# Side-chain replacements in a minibinder against a DUF2690 protein

The target is a DUF2690 domain-containing protein from Streptomyces.

Target sequence: MFTAMPYVRESAAGPTVAPPGCRGAACDGEDPESQGCTTPGTDFGAVAEAAFPGGARMEIRHSAHCGALWARVWLAQDRDRIELRVPGRPTRQAVVRDRHDADGYVCTRMTGGAPEGAEACLLPADGGPERCFTA

Starting binder sequence: MKRFHVESDVGDLLINMWVEDDLLTVKVINSFNNKKEVTLPYKDGSVAEVEFDGYRFIIRVEGDRVKVIMLSPDGKVLMAKFAEELD

In silico complex, binder last:
């Protein structure tokens, strides 16, 4: 009995990375932390960044582990909104609700997809023009 | 209101600070939106220490500037810089 060897991956000695809680479109509307998309040792981070007039700073982030994107902003003003726009997918929005939010990170929920063509926008609370950037 | 900001690539952290009533409030925020806050007098020579995410932070007021020192658990200096004053 001589058969082709089955495809087998050897387990690494030491710690292994847990599977993500979601992948691709299954991540739509989910939180990246709760789904394991920001687990240390996995491939995630900023794929695009911008600094805006008024001081706000924003990133488009991607997790290859989850196959999903989100936007995050910091140094924003109370009641600013941010959006993540992924081609062919629903827009994700988050609001900087108050001073506590404005003093830290505010993130959209995720959208499954690849970084190409993704856009993030800051929509200022004061009614000024939206400002956007792409991955 | 006087506000200060430091970003640390190590640990993916924000350190946001502001002055109210001669007190400097310092908030350390990680990428998971966990936060820790400490308050110290906003006067030359004031020092506070806070532990967060396994790092130690020393906050020192030097004149009207704020110095932030970030240490690893074993005491290695990972970052030491004056905070950016925000408009």
């Amino acid at each position: 009995m001589f058969t082709a060897m089955p495809y087998v991956r050897e387990s690494a000695a030491g710690p292994t990375v847990a599977p993500p809680g979601c992948r691709g479109a299954a991540c739509d509307g989910e939180d990246p932390e709760s789904q394991g998309c920001t687990t240390p040792g996995t491939d995630f981070g900023a794929v695009a960044e911008a600094a805006f007039p008024g001081g706000a700073r924003m990133e488009i982030r991607h997790s290859a582990h989850c196959g999903a994107l989100w936007a995050r902003v910091w140094l924003a003003q109370d009641r600013d909104r941010i959006e993540l726009r992924v081609p062919g997918r629903p827009t994700r929005q988050a609001v900087v609700r108050d001073r506590h939010d404005a003093d830290g990170y505010v993130c959209t929920r995720m959208t499954g997809g690849a970084p190409e063509g993704a856009e993030a926008c800051l929509l200022p609370a004061d009614g000024g023009p939206e400002r956007c950037f792409t991955a | 209101m006087k506000r200060f900001h430091v970003e640390s690539d190590v640990g993916d952290l924000l350190i946001n600070m502001w002055v109210e009533d001669d007190l400097l409030t310092v908030k350390v925020i990680n990428s998971f939106n966990n936060k820790k806050e400490v308050t110290l007098p906003y006067k030359d020579g004031s020092v506070a220490e806070v532990e967060f995410d396994g790092y130690r932070f020393i906050i020192r007021v030097e004149g009207d500037r704020v110095k932030v020192i970030m240490l690893s658990p074993d005491g290695k200096v990972l970052m030491a810089k004056f905070a950016e004053e925000l408009d």

Every structure and binding outcome described here is computed, and none has been measured.

Trial 1. H5→R/N33→D ranks far worse than the starting design, which remains the reference, meaning the best design so far. In the reference, binder H5 rests against target L75, and binder N33 against target Y105. The variant cannot be placed reliably on the target, so its contacts are unknown. Both replacements put charge beside largely nonpolar side chains, a plausible cost, but their effects cannot be separated.

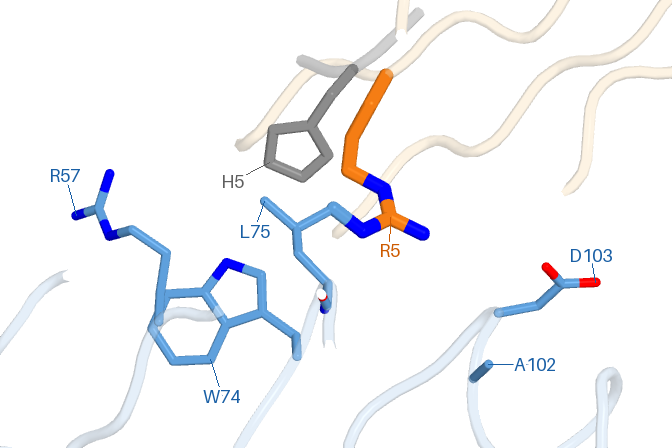
H5→R is shown with target R57, W74, L75, A102 and D103, the old side chain in gray, the new one in orange and the target residues in blue. Each close-up shows one of several predicted models, with close polar atoms joined by dashes; the discussion ignores those that don't recur across predictions.

Trial 2. With A80→E, the design ranks better and becomes the reference. Position 80 lies on the binder's eighth strand, and neither alanine nor glutamate makes a lasting contact with the target there. The contacts do not explain the gain.

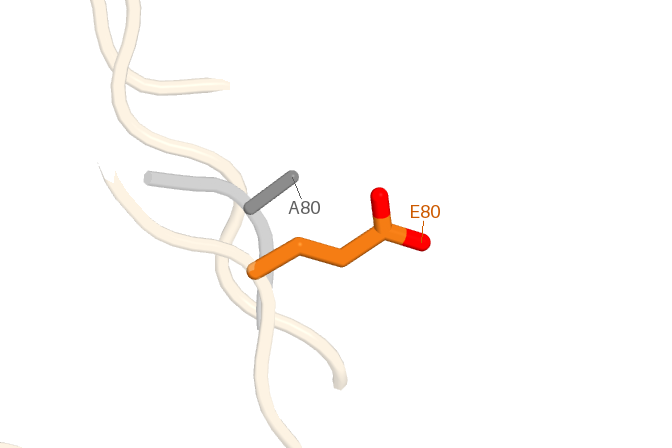
A80→E is shown with no target residue near enough to draw.

Trial 3. E85→Q ranks about the same as the reference and is not kept. This binder loop position has no stable partner on the target before or after, which is consistent with its negative charge mattering little.

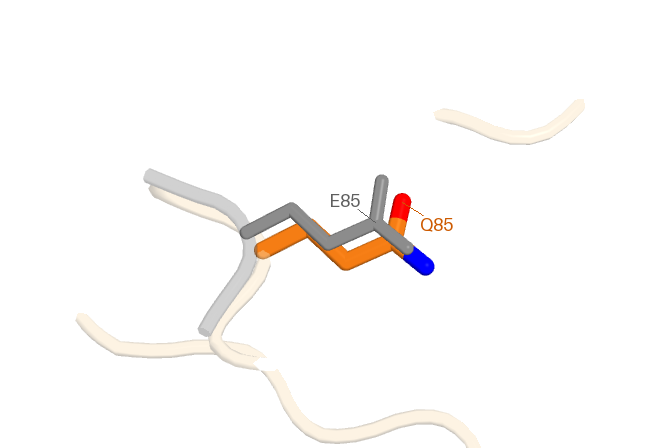
E85→Q appears without target residues, as none lies close enough.

Trial 4. The pair E7→K/L13→F ranks better, and both replacements are carried forward. On the binder's first strand, E7 forms a salt bridge with target R57 and both touches and hydrogen-bonds to target W74, but sits near the like charge of target E49. K7 instead pairs with target E59 and lies against target W74 and Y105, although the positive target R72 is close. Lysine may suit this spot because its hydrocarbon stem can cover aromatic rings while its tip reaches an acid. Binder D12 also gains a salt bridge with target R61, and its hydrogen bond to target Y105 gives way to one from its backbone. Loop position 13 makes no steady contact in either form, though the trial does not isolate K7.

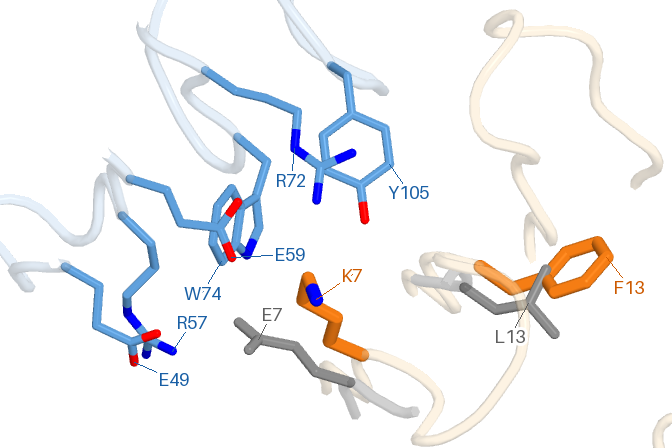
E7→K/L13→F is shown with target E49, R57, E59, R72, W74 and Y105.

Trial 5. Applied to the new reference, H5→R/N33→D again ranks far worse and is dropped. Binder H5 still meets target L75 in the reference, while N33, on the fourth strand, now fits against target G104 and Y105 and hydrogen-bonds to the Y105 backbone. The variant again has no dependable bound arrangement. Aspartate lacks asparagine's side-chain hydrogen-bond donor, which could matter here, but the arginine may equally be responsible.

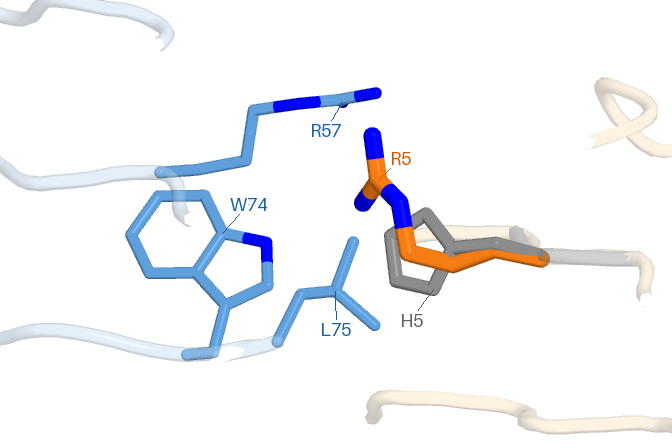
H5→R is laid onto the earlier design's pose, beside target R57, W74 and L75.

Trial 6. L14→F/E84→D ranks far worse, so the reference stands. L14, on the binder's second strand, nestles against target W74, G104 and Y105; phenylalanine keeps the aromatic neighbors but touches target R72 in place of G104. Binder residue 84, in a loop, pairs with target R57 as either acid. New hydrogen bonds appear elsewhere, yet binder D12 loses its salt bridge to target R61 and its backbone hydrogen bond to target Y105. The larger ring may disturb the fit, although the shorter acid could contribute.

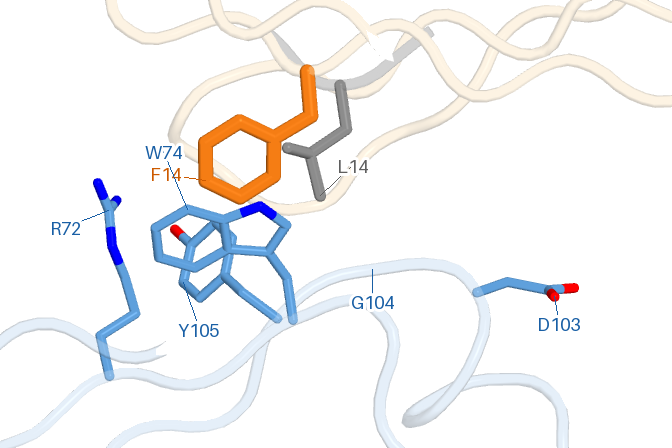
L14→F is drawn among target R72, W74, D103, G104 and Y105.

Trial 7. After K7→W/F32→H, the design ranks worse and is set aside. Tryptophan only grazes target Y105, giving up lysine's contacts with target E59 and W74, and binder D12 loses target R61. In a binder loop, H32 keeps phenylalanine's contact with target E33 and adds a hydrogen bond to it. The losses around position 7 seem the likelier cause.

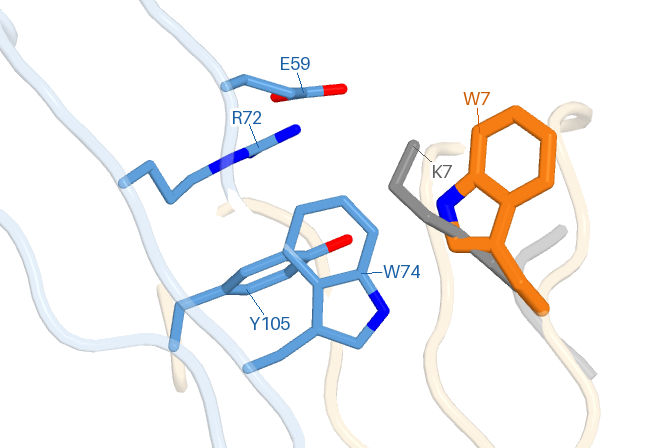
K7→W is shown beside target E59, R72, W74 and Y105.

Trial 8. T25→H/S31→N ranks better and becomes the reference. Binder S31, in a loop, only brushes target Y105, whereas N31 hydrogen-bonds to target R72. Asparagine reaches farther than serine, and its amide oxygen is a good acceptor for arginine. Position 25, on the third strand, holds no regular contact before or after. The new bond is therefore a plausible explanation, but neither replacement is tested alone.

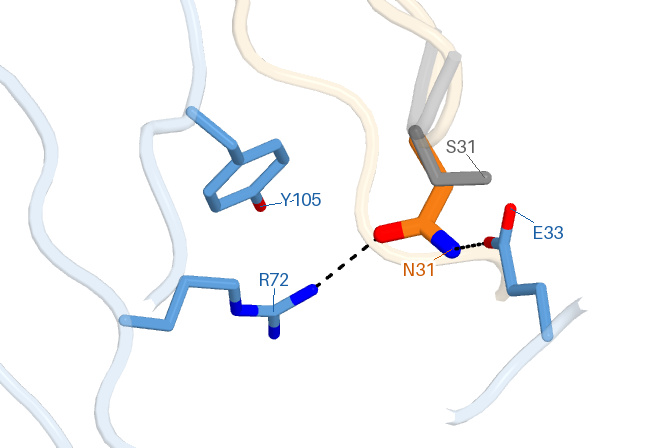
S31→N is shown with target E33, R72 and Y105.

Trial 9. I29→V/E85→Q leaves the ranking essentially unchanged, and the reference stays. Both isoleucine and valine on the binder's third strand merely skim target D103 and G104, and position 85 remains disengaged. Binder K27 gains packing against target D103, with no evident benefit.

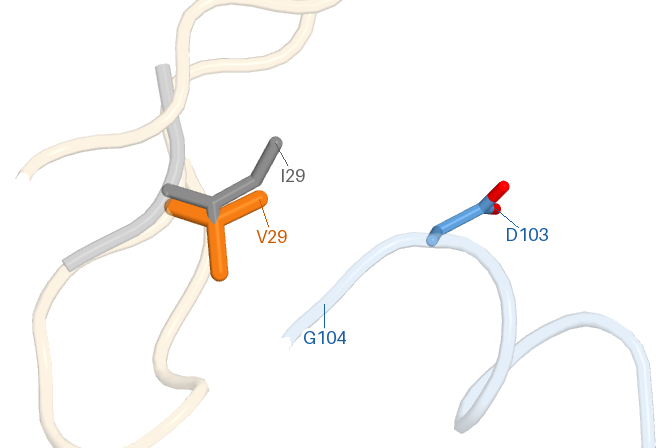
I29→V is drawn next to target D103 and G104.

Trial 10. The variant H5→F/K7→Q ranks far worse and is discarded. Binder F5 keeps the contact with target L75 and also reaches target W74. Q7 still lies against W74 and hydrogen-bonds to target Y105, but a neutral amide cannot replace lysine's salt bridge with target E59. That loss may outweigh the added packing, though a cost from F5 cannot be excluded.

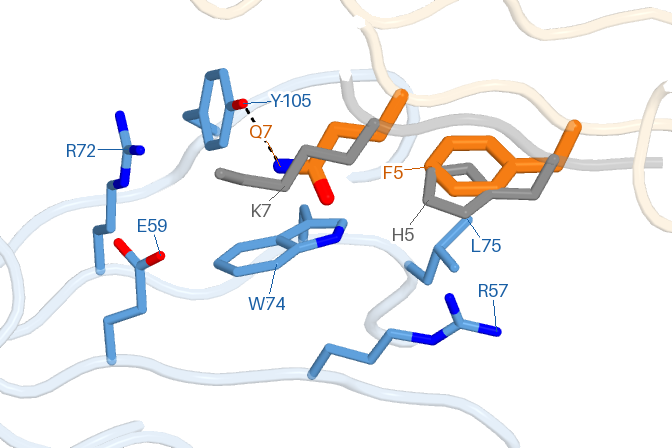
H5→F/K7→Q is shown with target R57, E59, R72, W74, L75 and Y105.

Trial 11. K7→Q/Y42→F also ranks far worse than the reference. Glutamine again keeps target W74, hydrogen-bonds to target Y105 and gives up target E59. Binder D12 loses its backbone hydrogen bond to Y105, and binder K35 its packing against target D103. Loop position 42 has no lasting target contact as either residue, so suspicion falls on the glutamine shared with trial 10.

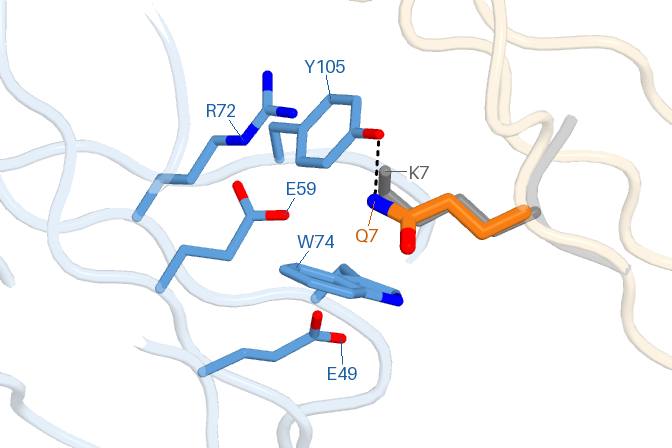
K7→Q appears with target E49, E59, R72, W74 and Y105.

Trial 12. On its own, N33→Y ranks far worse and is not adopted. Tyrosine preserves the contact with target Y105 and the hydrogen bond to its backbone, but no longer fits against target G104. Farther off, binder K7 loses its salt bridge with target E59, and binder K35 its contact with target D103. Glycine lets a partner approach the backbone closely, and a bulky ring may prevent that approach and shift other contacts.

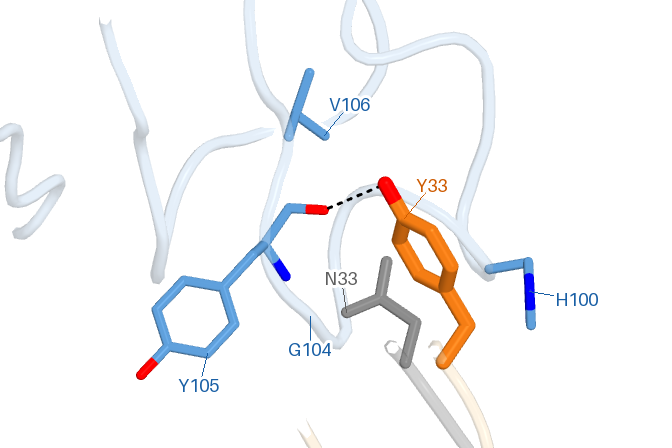
N33→Y is drawn with target H100, G104, Y105 and V106.

Trial 13. With K7→V/F13→M, the design ranks far worse, leaving the reference in place. Short, uncharged valine retains target W74 but loses target E59 and Y105. Binder residue 13 makes only glancing contact with Y105 either way, while its neighbor D12 stops packing against that ring. Nonpolar contact alone appears insufficient at position 7, though the methionine may share the blame.

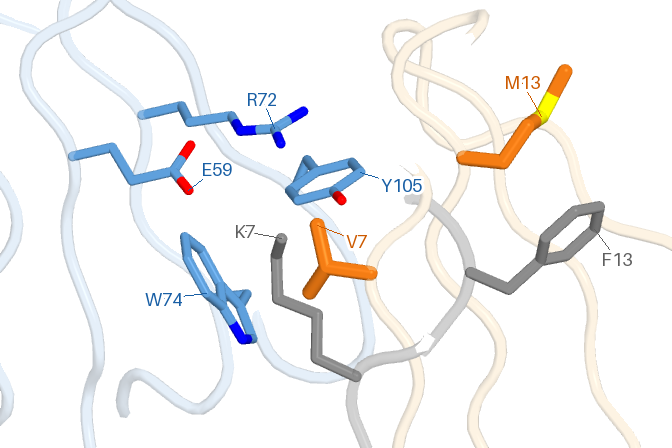
K7→V/F13→M is shown beside target E59, R72, W74 and Y105.

Trial 14. F13→I/F32→R ranks worse and is not kept. Arginine might be expected to pair with target E33, yet it scarcely touches the residue that binder F32 rests against: opposite charges also need suitable geometry. I13 brushes target Y105 much as F13 does, but binder D12 loses its packing and backbone hydrogen bond to Y105, and binder N31 its bond to target R72. Either replacement could account for the decline.

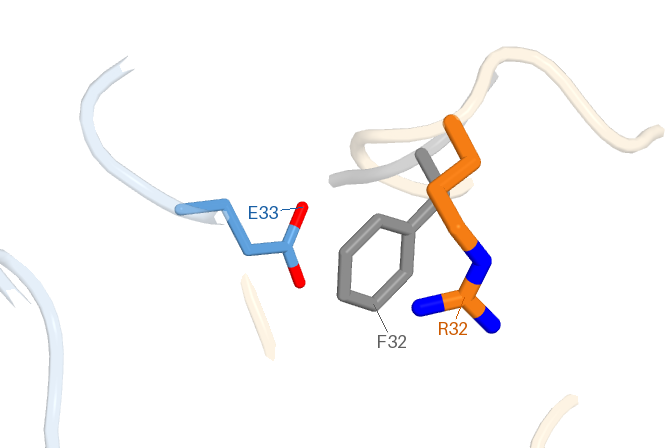
F32→R is shown next to target E33.

Trial 15. K27→R ranks about level with the reference, which keeps its lysine. From the binder's third strand, both side chains form a salt bridge with target D103. This pairing seems to tolerate either shape of positive group.

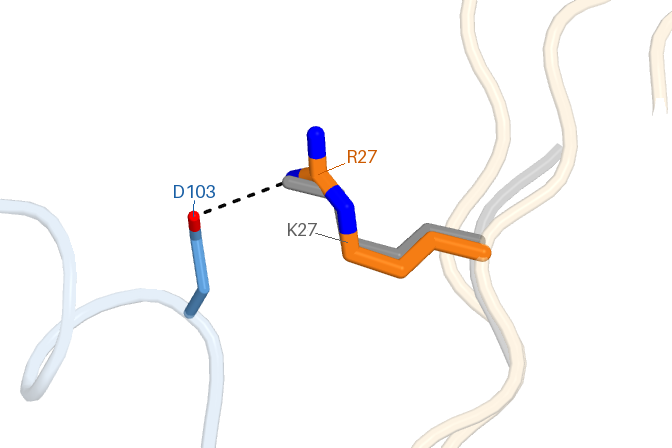
K27→R is drawn with target D103.

Trial 16. The single replacement K7→F ranks far worse and is rejected. Phenylalanine makes only faint contact with target Y105 and loses target E59 and W74. Binder K27 and K35 gain packing on target D103 and H100, respectively, while binder D12 and N33 lose theirs on target Y105 and G104. This trial isolates position 7 and supports the inference that lysine's charge and flexible reach matter, even among aromatic neighbors that might seem to invite another ring.

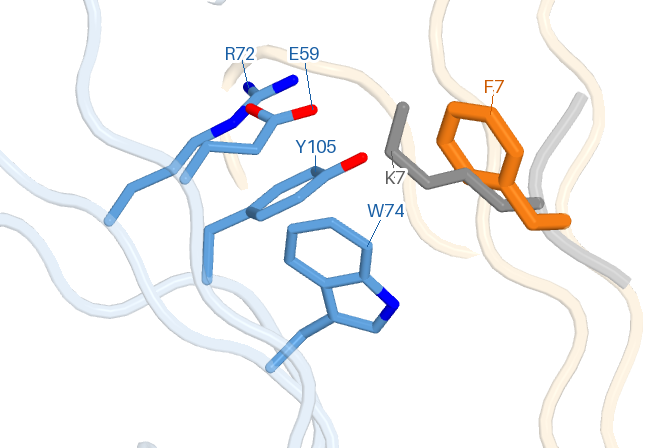
K7→F appears among target E59, R72, W74 and Y105.

Trial 17. Combining K7→Q/F13→I gives a design that ranks far worse than the reference. Q7 again touches target W74 and hydrogen-bonds to target Y105 without pairing with target E59, and I13 hardly meets Y105. Binder D12 and N31 lose the same contacts with target Y105 and R72 as in trial 14. The shared isoleucine suggests that position 13 helps orient nearby loops, though it is never changed alone.

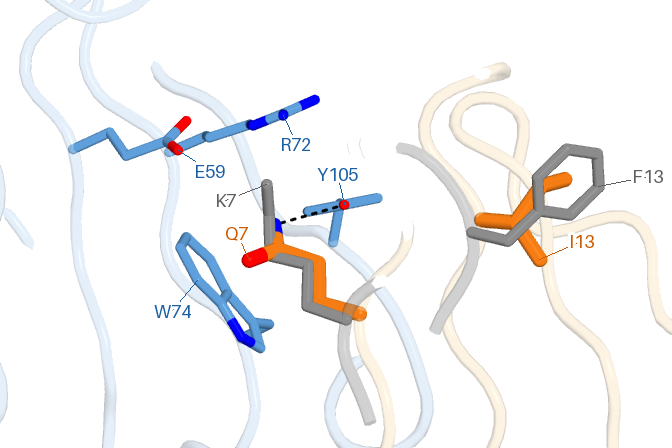
K7→Q/F13→I is shown with target E59, R72, W74 and Y105.

Trial 18. H5→V/F32→H ranks far worse, and the reference holds. Valine loses histidine's contact with target L75, while H32 again touches and hydrogen-bonds to target E33. Binder K27 and I29 gain packing around target D103, but binder K7 and D12 no longer pack against target Y105. A shorter residue at position 5 may let the binder settle differently, although H32, also present in trial 7, could contribute.

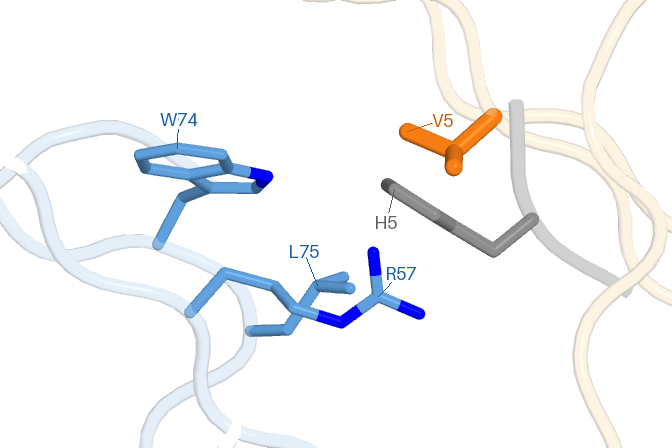
H5→V is drawn beside target R57, W74 and L75.

The best design overall is the one from trial 8. It carries E7→K/L13→F/T25→H/S31→N/A80→E, ranks far better than the start in predicted binding, and has a confidently modelled interface.

Final binder sequence: MKRFHVKSDVGDFLINMWVEDDLLHVKVINNFNNKKEVTLPYKDGSVAEVEFDGYRFIIRVEGDRVKVIMLSPDGKVLMEKFAEELD

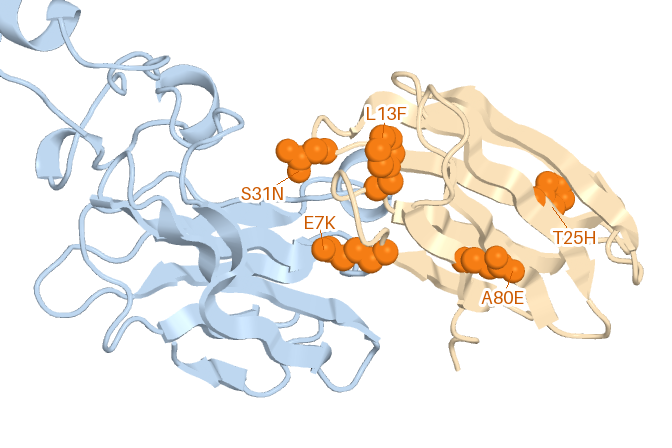
The whole final complex is shown with the target in pale blue, the binder in pale orange and the side chains that differ from the start as orange spheres.

The predictions favor a binder that covers target W74, G104 and Y105 and matches the charges around them. The clearest preference is for lysine at binder position 7, long and positive enough to lie across the rings and pair with target E59. Beside it, they favor a moderately sized aliphatic residue, leucine, at 14 and a compact neutral amide, asparagine, at 33.

Around this center, the favored design has acids at binder 12 and 84, the first facing target R61 and R72 and the second target R57. Lysine or arginine at 27 meets target D103, and an acceptor, N31, meets target R72. Binder H5 and L86 cover target L75, F32 rests on target E33, and K35 lies against target D103. Binder E80 helps for reasons the contacts do not reveal, while F13 and H25 arrive with other replacements and have no separately established benefit.

The predictions argue against aromatic, short or neutral substitutes for binder K7, and against tyrosine at 33. With less certainty, because they are tested only in pairs, they also disfavor aspartate at 33, phenylalanine at 14 and the replacements tried for H5, F13, F32 and E84. Added packing or a new hydrogen bond is no guarantee of better predicted binding when contacts at the center are lost.